# Substitutions in a minibinder against ribonuclease P protein component 2

A surface rich in arginine and lysine poses a problem of specificity: it attracts acidic partners in general, yet a binder must settle in one orientation and replace the water around the polar groups it covers. The target here, ribonuclease P protein component 2 from the TACK group of archaea, presents such a surface around a short stretch of strand.

Target sequence: MPIRVKRRYIAVKIDSEATSSSKDFMKALWDSLIKLFGEYGASKTGATLIEYQDEEKTAIIRVFHKEVETVRAALATITKINDKPATAHVIKVSGTLRALKNKLKATKKRST

Starting minibinder, 82 residues: QSIEELYDPEYLQKAKNLFKSVDGSPEEIAEAEKYFDKLIDMAYDQGEIEEEAGNKQKADRYENMGSDLYELQREFKQKLKQ

Predicted structure:
């Protein structure tokens, strides 16, 4: 067991007409990771859903610190979620969940 | 070693200068990317350490430093592709 496991947090905006469940979003991400990097490569990312906001169409994904670009690549290849057109865009990357949420709050307050 | 000794504003300018010479050899580009990766990791890691220690102001400073370096690296990578 590592004494200190370093992680990064990725905030994602989902651009789609239909709403999608967290389960369907994560399936799309996982399928993309496996397609690009294989099952072992996908599992090495440690990609874990931390938060999902249906109405905001945003997600926060925790990854191991060296795997940020791996997960960004997988997100960029998503074209469908639950067989409906969708794309995913990285909003911000942060070293802590608190900092990421603070940045997201500031963005919300400046917009509707 | 103090946090300020690990951070040098000159390194940020060096990184910018390296990406201004992006027409350089593949070796120069790869070395610049390794340098950026190291700085980004150091900043985010120190931010996480300060967060766990309860030093929120320091954590925010290192987080912003890491984020700025990360975005700068991405900007130059995008320019390399075009």
């Amino acid at each position: 067991m590592p004494i200190r496991v370093k992680r990064r947090y990725i905030a994602v905006k989902i651009d789609s007409e239909a709403t999608s469940s967290s389960k369907d979003f994560m399936k799309a991400l996982w399928d993309s990771l496996i397609k690009l990097f294989g099952e072992y490569g996908a599992s090495k990312t440690g990609a874990t859903l931390i938060e999902y906001q249906d109405e905001e169409k945003t997600a926060i994904i925790r990854v191991f610190h060296k795997e940020v670009e791996t997960v960004r690549a997988a997100l960029a290849t998503i074209t469908k979620i639950n067989d409906k057109p969708a794309t995913a865009h990285v909003i911000k990357v942060s070293g802590t969940l608190r900092a990421l949420k603070n940045k997201l709050k500031a963005t919300k307050k400046r917009s509707t | 070693q103090s946090i300020e000794e690990l951070y040098d504003p000159e390194y940020l300018q060096k990184a910018k200068n390296l990406f201004k010479s992006v027409d350089g050899s593949p070796e120069e580009i790869a070395e610049a990317e390794k340098y950026f990766d190291k700085l980004i990791d150091m900043a985010y890691d120190q931010g996480e350490i300060e967060e766990e220690a309860g030093n929120k102001q320091k954590a925010d400073r290192y987080e912003n430093m890491g984020s700025d370096l990360y975005e700068l690296q991405r900007e130059f990578k995008q320019k390399l592709k075009q």

The binder initially engages the target through helices 2 and 3. Each candidate carries substitutions in the parent sequence, the best binder so far. All structures are predicted, and every effect comes from comparing modelled interfaces, without any measurement.

## Candidate 1: E4D+E27K+E63A

E4D+E27K+E63A is predicted to be deleterious, and the binder cannot be placed reliably. Binder E4 and E27 have no steady target contacts, whereas E63, in helix 3, hydrogen-bonds to target S94 and the G95 backbone and forms a salt bridge with K103. Alanine can do neither, making it the likely, though not isolated, cause.

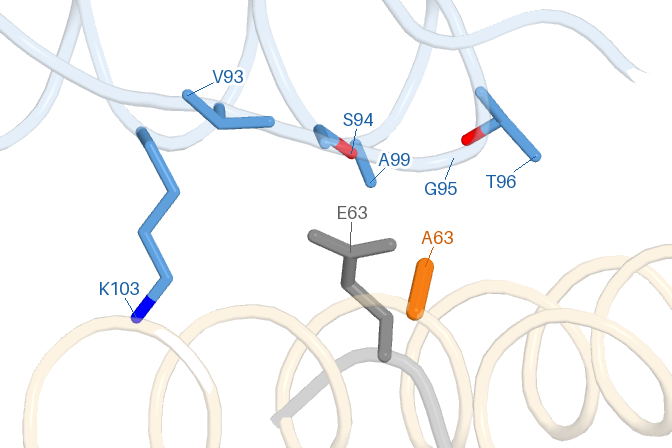
E63A beside target S94, G95 and K103, with the old side chain gray, the new one orange and target residues blue. Only one of the repeated predictions is pictured each time, with dashes for its possible hydrogen bonds; some don't hold up in repeat predictions, and the text doesn't count them.

## Candidate 2: E63D

With E63D, predicted binding is much stronger. Aspartate keeps the bonds to target S94, G95 and K103 with one methylene fewer. Elsewhere, binder S67 gains a hydrogen bond to the target V93 backbone, binder K56 a backbone hydrogen bond to target R98, and binder R74 a salt bridge with target E69. The shorter side chain may seat all of helix 3 better. This becomes the parent sequence.

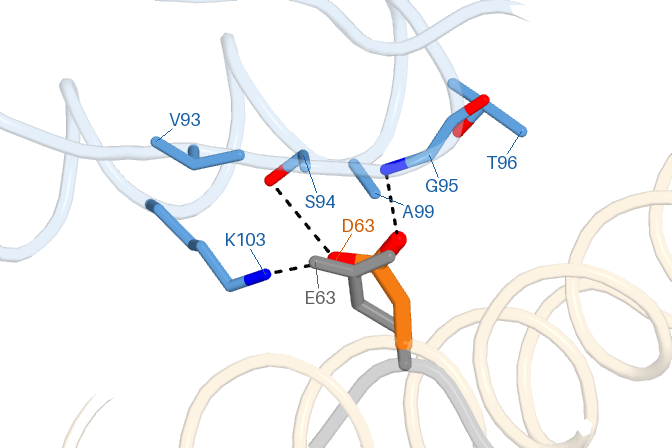
E63D with target S94, G95, A99 and K103.

## Candidate 3: K56P+D60S+R74Y

The modelled interface deteriorates with K56P+D60S+R74Y. Binder positions 60 and 74 lose their salt bridges to target R98 and E69, respectively. Target E69 pairs with binder K77 instead, but loses its hydrogen bond from binder Y70. These losses plausibly contribute, although their shares cannot be separated.

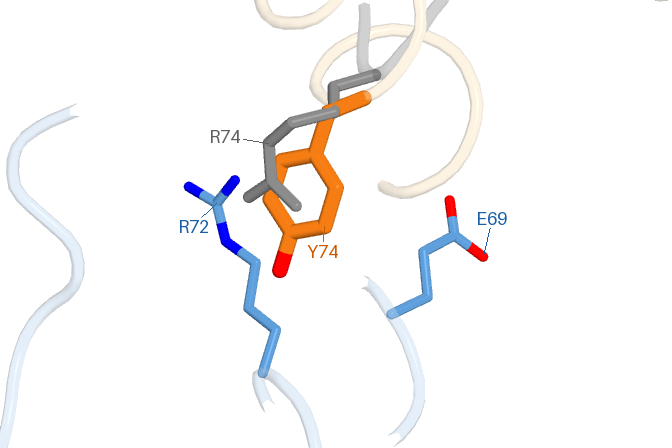
R74Y with target E69 and R72.

## Candidate 4: D60T+D63W+S67E

D60T+D63W+S67E is predicted to be strongly deleterious, leaving no dependable binding geometry. It removes the carboxylates that pair with target R98 and K103 and the serine that bonds to target V93. Tryptophan may also be too bulky for the space aspartate occupies.

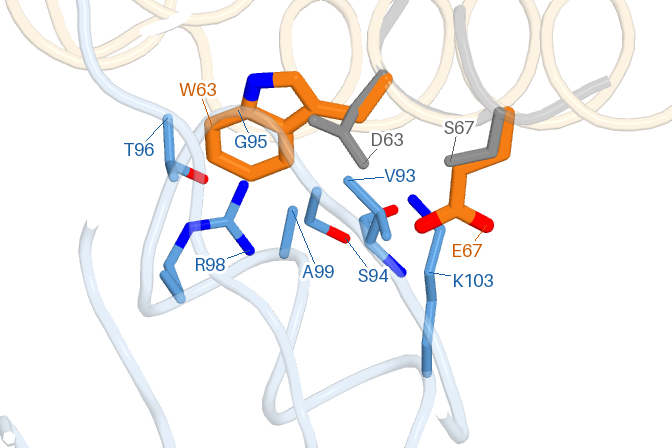
D63W and S67E, overlaid on the parent's pose, with target V93, S94, G95 and K103.

## Candidate 5: D41N+D63E+R74E

Predicted binding is much weaker for D41N+D63E+R74E, whose placement is uncertain. The substitutions reverse E63D, neutralize the partner of target R8, and put an acid where binder R74 pairs with target E69. Since the starting design docks with E63, the reversal alone probably does not explain the result.

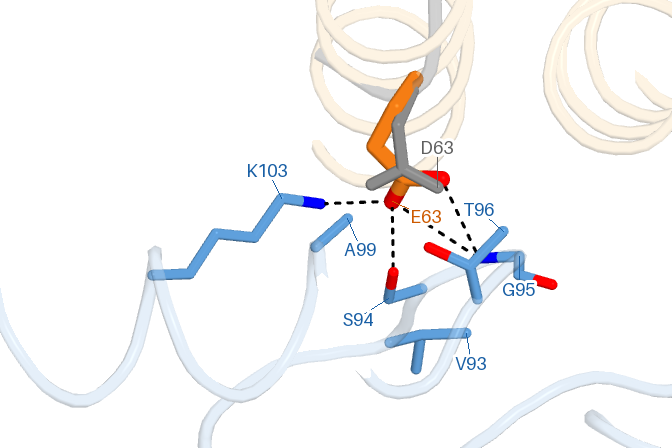
D63E with target S94, G95 and K103.

## Candidate 6: D63Q

D63Q makes the modelled interface deteriorate sharply. Glutamine still hydrogen-bonds to target S94 and G95, but forms no salt bridge with K103, and binder E51 stops packing against target R98. Hydrogen bonds alone appear insufficient here, with both charge and length likely to matter.

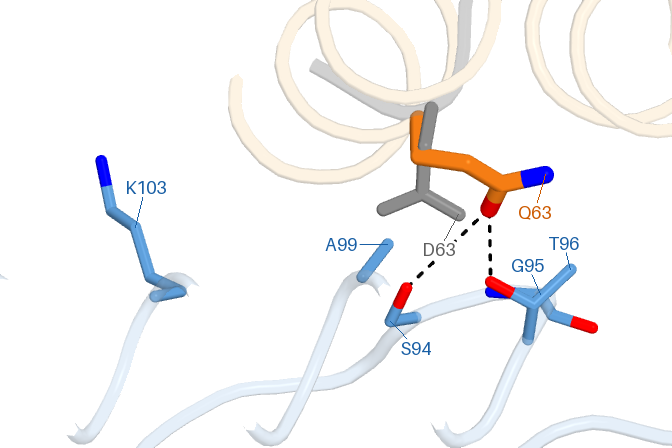
D63Q with target S94, G95, T96 and K103.

## Candidate 7: I49Q

I49Q is predicted to be neutral. Neither side chain at this helix 2 position contacts the target consistently, which may explain the tolerance. The parent sequence still carries only E63D.

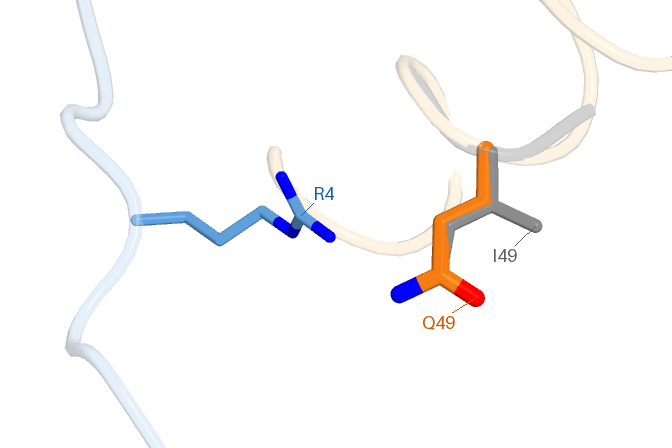
I49Q with target R4.

## Candidate 8: A59V+R74Y

A59V+R74Y weakens predicted binding. In helix 3, valine only grazes target T96 and A99, while tyrosine lies against target E69 and R72 without arginine's salt bridge. Binder K77 again pairs with target E69 as binder Y70 loses its hydrogen bond there, and binder E51 loses its salt bridge to target R98. The added packing apparently fails to offset these polar losses.

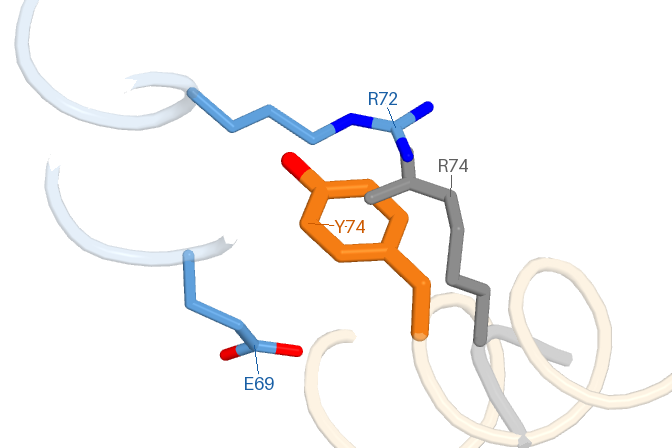
R74Y beside target E69 and R72.

## Candidate 9: D37E+K56Y

D37E+K56Y is predicted to be beneficial. Binder position 37 has no steady contact before or after. Tyrosine at 56, in helix 3, packs against target R98 as lysine does, though the backbone hydrogen bond disappears. Binder E48 gains packing, and E51 a hydrogen bond, with target T96. An uncharged aromatic ring plausibly suits arginine better than lysine does, but K56Y is not tested alone. Both substitutions enter the parent sequence.

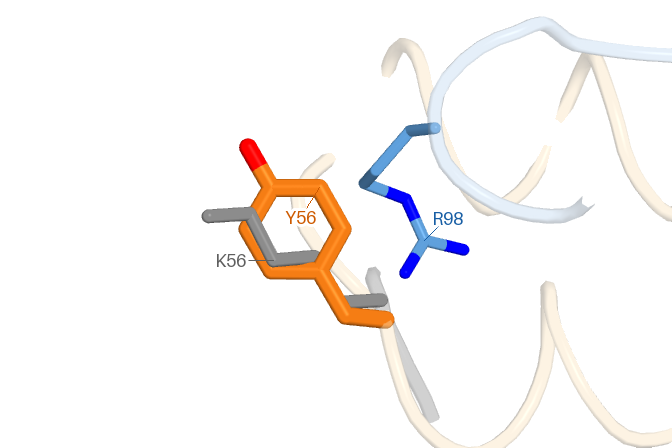
K56Y with target R98.

## Candidate 10: Y44E+E48S+D63R

The modelled interface deteriorates severely with Y44E+E48S+D63R, and no reliable complex emerges. Helix 2 gives up the ring lying on target R8, S94 and G95 and the glutamate touching T96. Arginine at binder position 63 would probably also repel target K103.

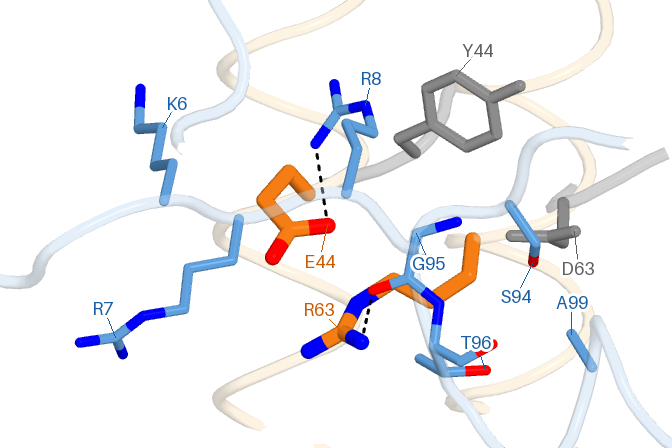
D63R and Y44E with target R8, S94, G95 and A99.

## Candidate 11: G47A

Predicted binding is weaker with G47A. Neither residue contacts the target steadily, yet binder E48 loses its packing on target T96, while binder Y56 gains a backbone hydrogen bond to target R98. The added methyl may shift helix 2, but the contacts do not establish a cause.

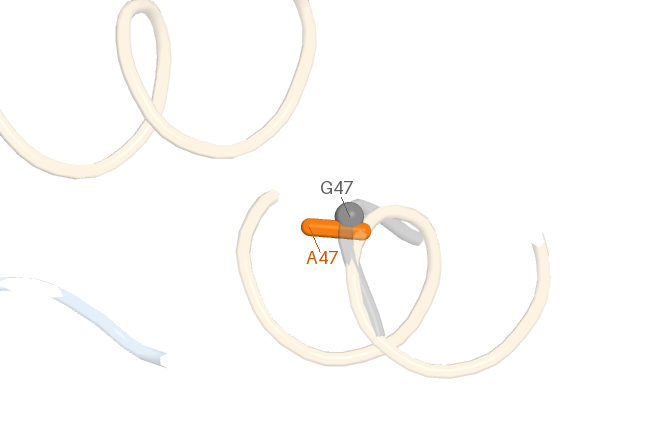
G47A, with no target residue near enough to draw.

## Candidate 12: K20E

K20E leaves predicted binding essentially unchanged and is not retained. This helix 1 position has no steady target contact, although binder R74 gains packing on target E69. Negative charge added away from the interface seems to offer little.

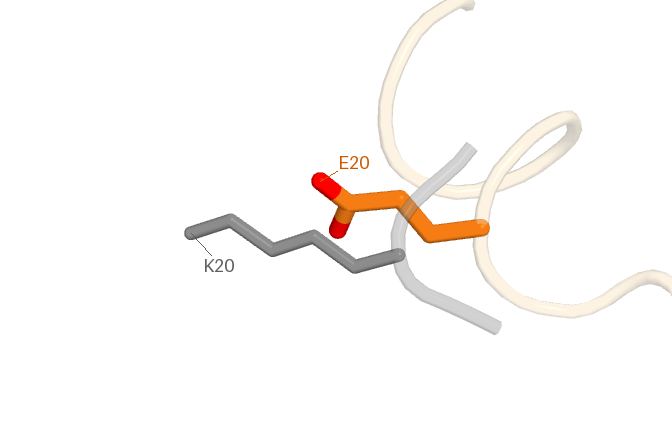
K20E, with no target residue close enough to show.

## Candidate 13: E51D+D63N+R74Y

E51D+D63N+R74Y is predicted to be deleterious. Binder D51 keeps the salt bridge to target R98 but not the hydrogen bond to T96, which also loses contact with binder E48. Asparagine preserves the hydrogen bonds to target S94 and G95. However, binder positions 63 and 74 lose their salt bridges to target K103 and E69, a likely cost.

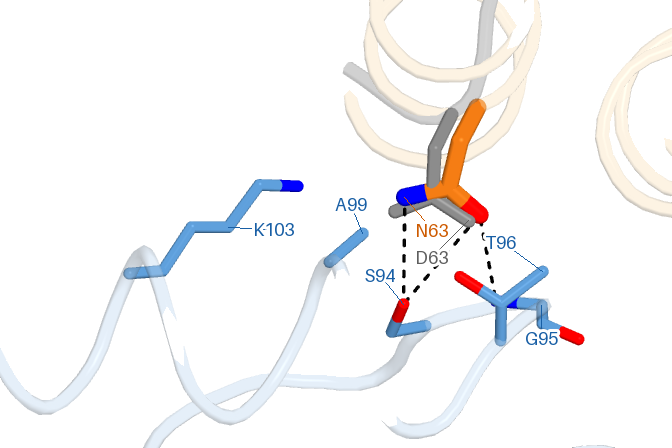
D63N with target S94, G95 and K103.

## Candidate 14: D63N

D63N alone makes predicted binding much weaker, with no well-defined docking. Asparagine nearly matches aspartate in size, which points to the charge as important. The contacts do not explain why the same substitution is better tolerated within candidate 13.

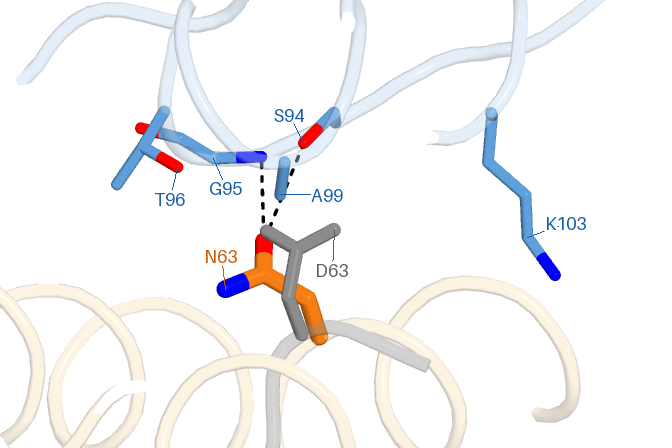
D63N beside target S94, G95, A99 and K103.

## Candidate 15: Y44N

Y44N is predicted to be strongly deleterious, and the binder's orientation becomes uncertain. The parent's tyrosine rests on target R8, S94 and G95 and hydrogen-bonds to the V93 backbone. Asparagine probably lacks both the surface and the reach to replace it.

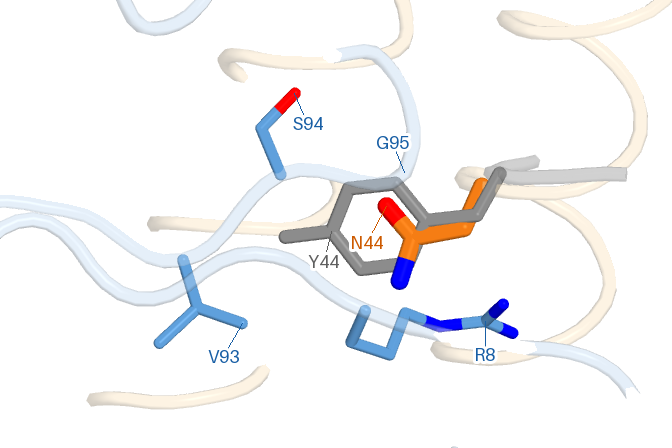
Y44N with target R8, V93, S94 and G95.

## Candidate 16: V22A+E51D+A59M

The modelled interface improves with V22A+E51D+A59M. Where binder A59 only brushes target R98, methionine packs against R98 and A99. Target R98 keeps its salt bridge with binder position 51, gains a hydrogen bond from binder Y56 and loses its salt bridge with binder D60. Binder D51 lacks glutamate's hydrogen bond to target T96, and loop position 22 has no steady contact. Methionine's flexible reach is a plausible but unisolated source of the gain. All three substitutions are kept.

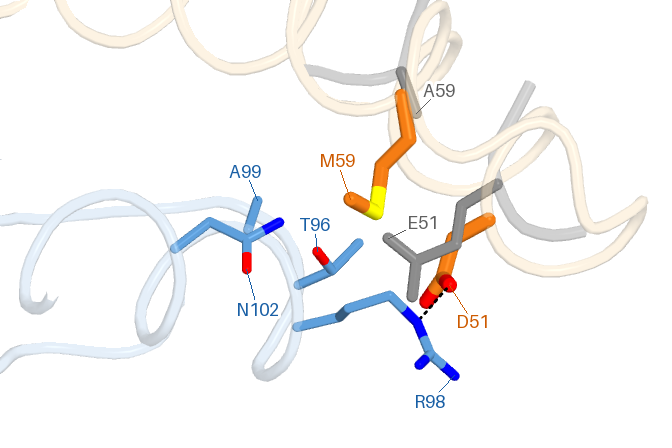
E51D and A59M with target T96, R98, A99 and N102.

## The resulting design and the target's preferences

The best design is candidate 16, which differs from the start by V22A+D37E+E51D+K56Y+A59M+E63D. Its interface is modelled with confidence, and its predicted binding is much stronger than the starting design's.

Final sequence: QSIEELYDPEYLQKAKNLFKSADGSPEEIAEAEKYFEKLIDMAYDQGEIEDEAGNYQKMDRYDNMGSDLYELQREFKQKLKQ

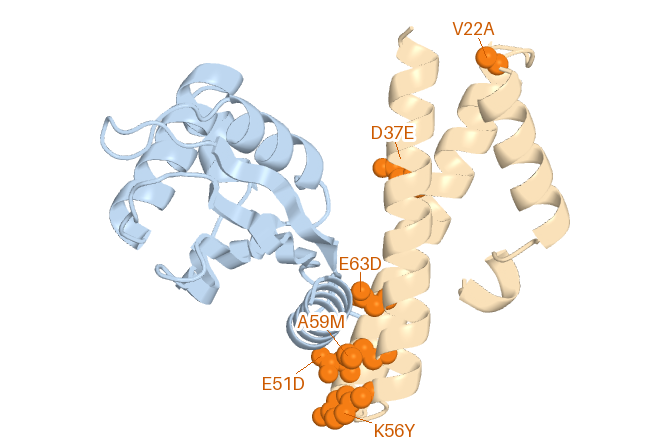
The final complex, with the target pale blue, the binder pale orange and side chains that differ from the start as orange spheres.

The predictions favor two anchors on the target's V93–G95 segment. One is a short acid, aspartate, at binder position 63, which combines hydrogen bonds with a salt bridge to target K103. The other is tyrosine at 44, which combines broad packing with a backbone hydrogen bond.

Around target R98, they favor a binder with an acid at 51, tyrosine at 56 and methionine at 59, although this evidence comes from combined substitutions. Binder D41, D45 and E48 pair with target R8, K6 and R4, respectively, while binder S67, Y70 and R74 hold the region of target V93, E69 and R72. None of these six is tested alone.

The predictions disfavor lengthening or neutralizing binder D63, replacing Y44 with a small polar residue, and adding even a methyl at G47. Every candidate replacing R74 also fares worse, always alongside other substitutions. Overall, the models favor acids placed precisely against basic partners, supported by aromatic and methionine packing along the target's arginines.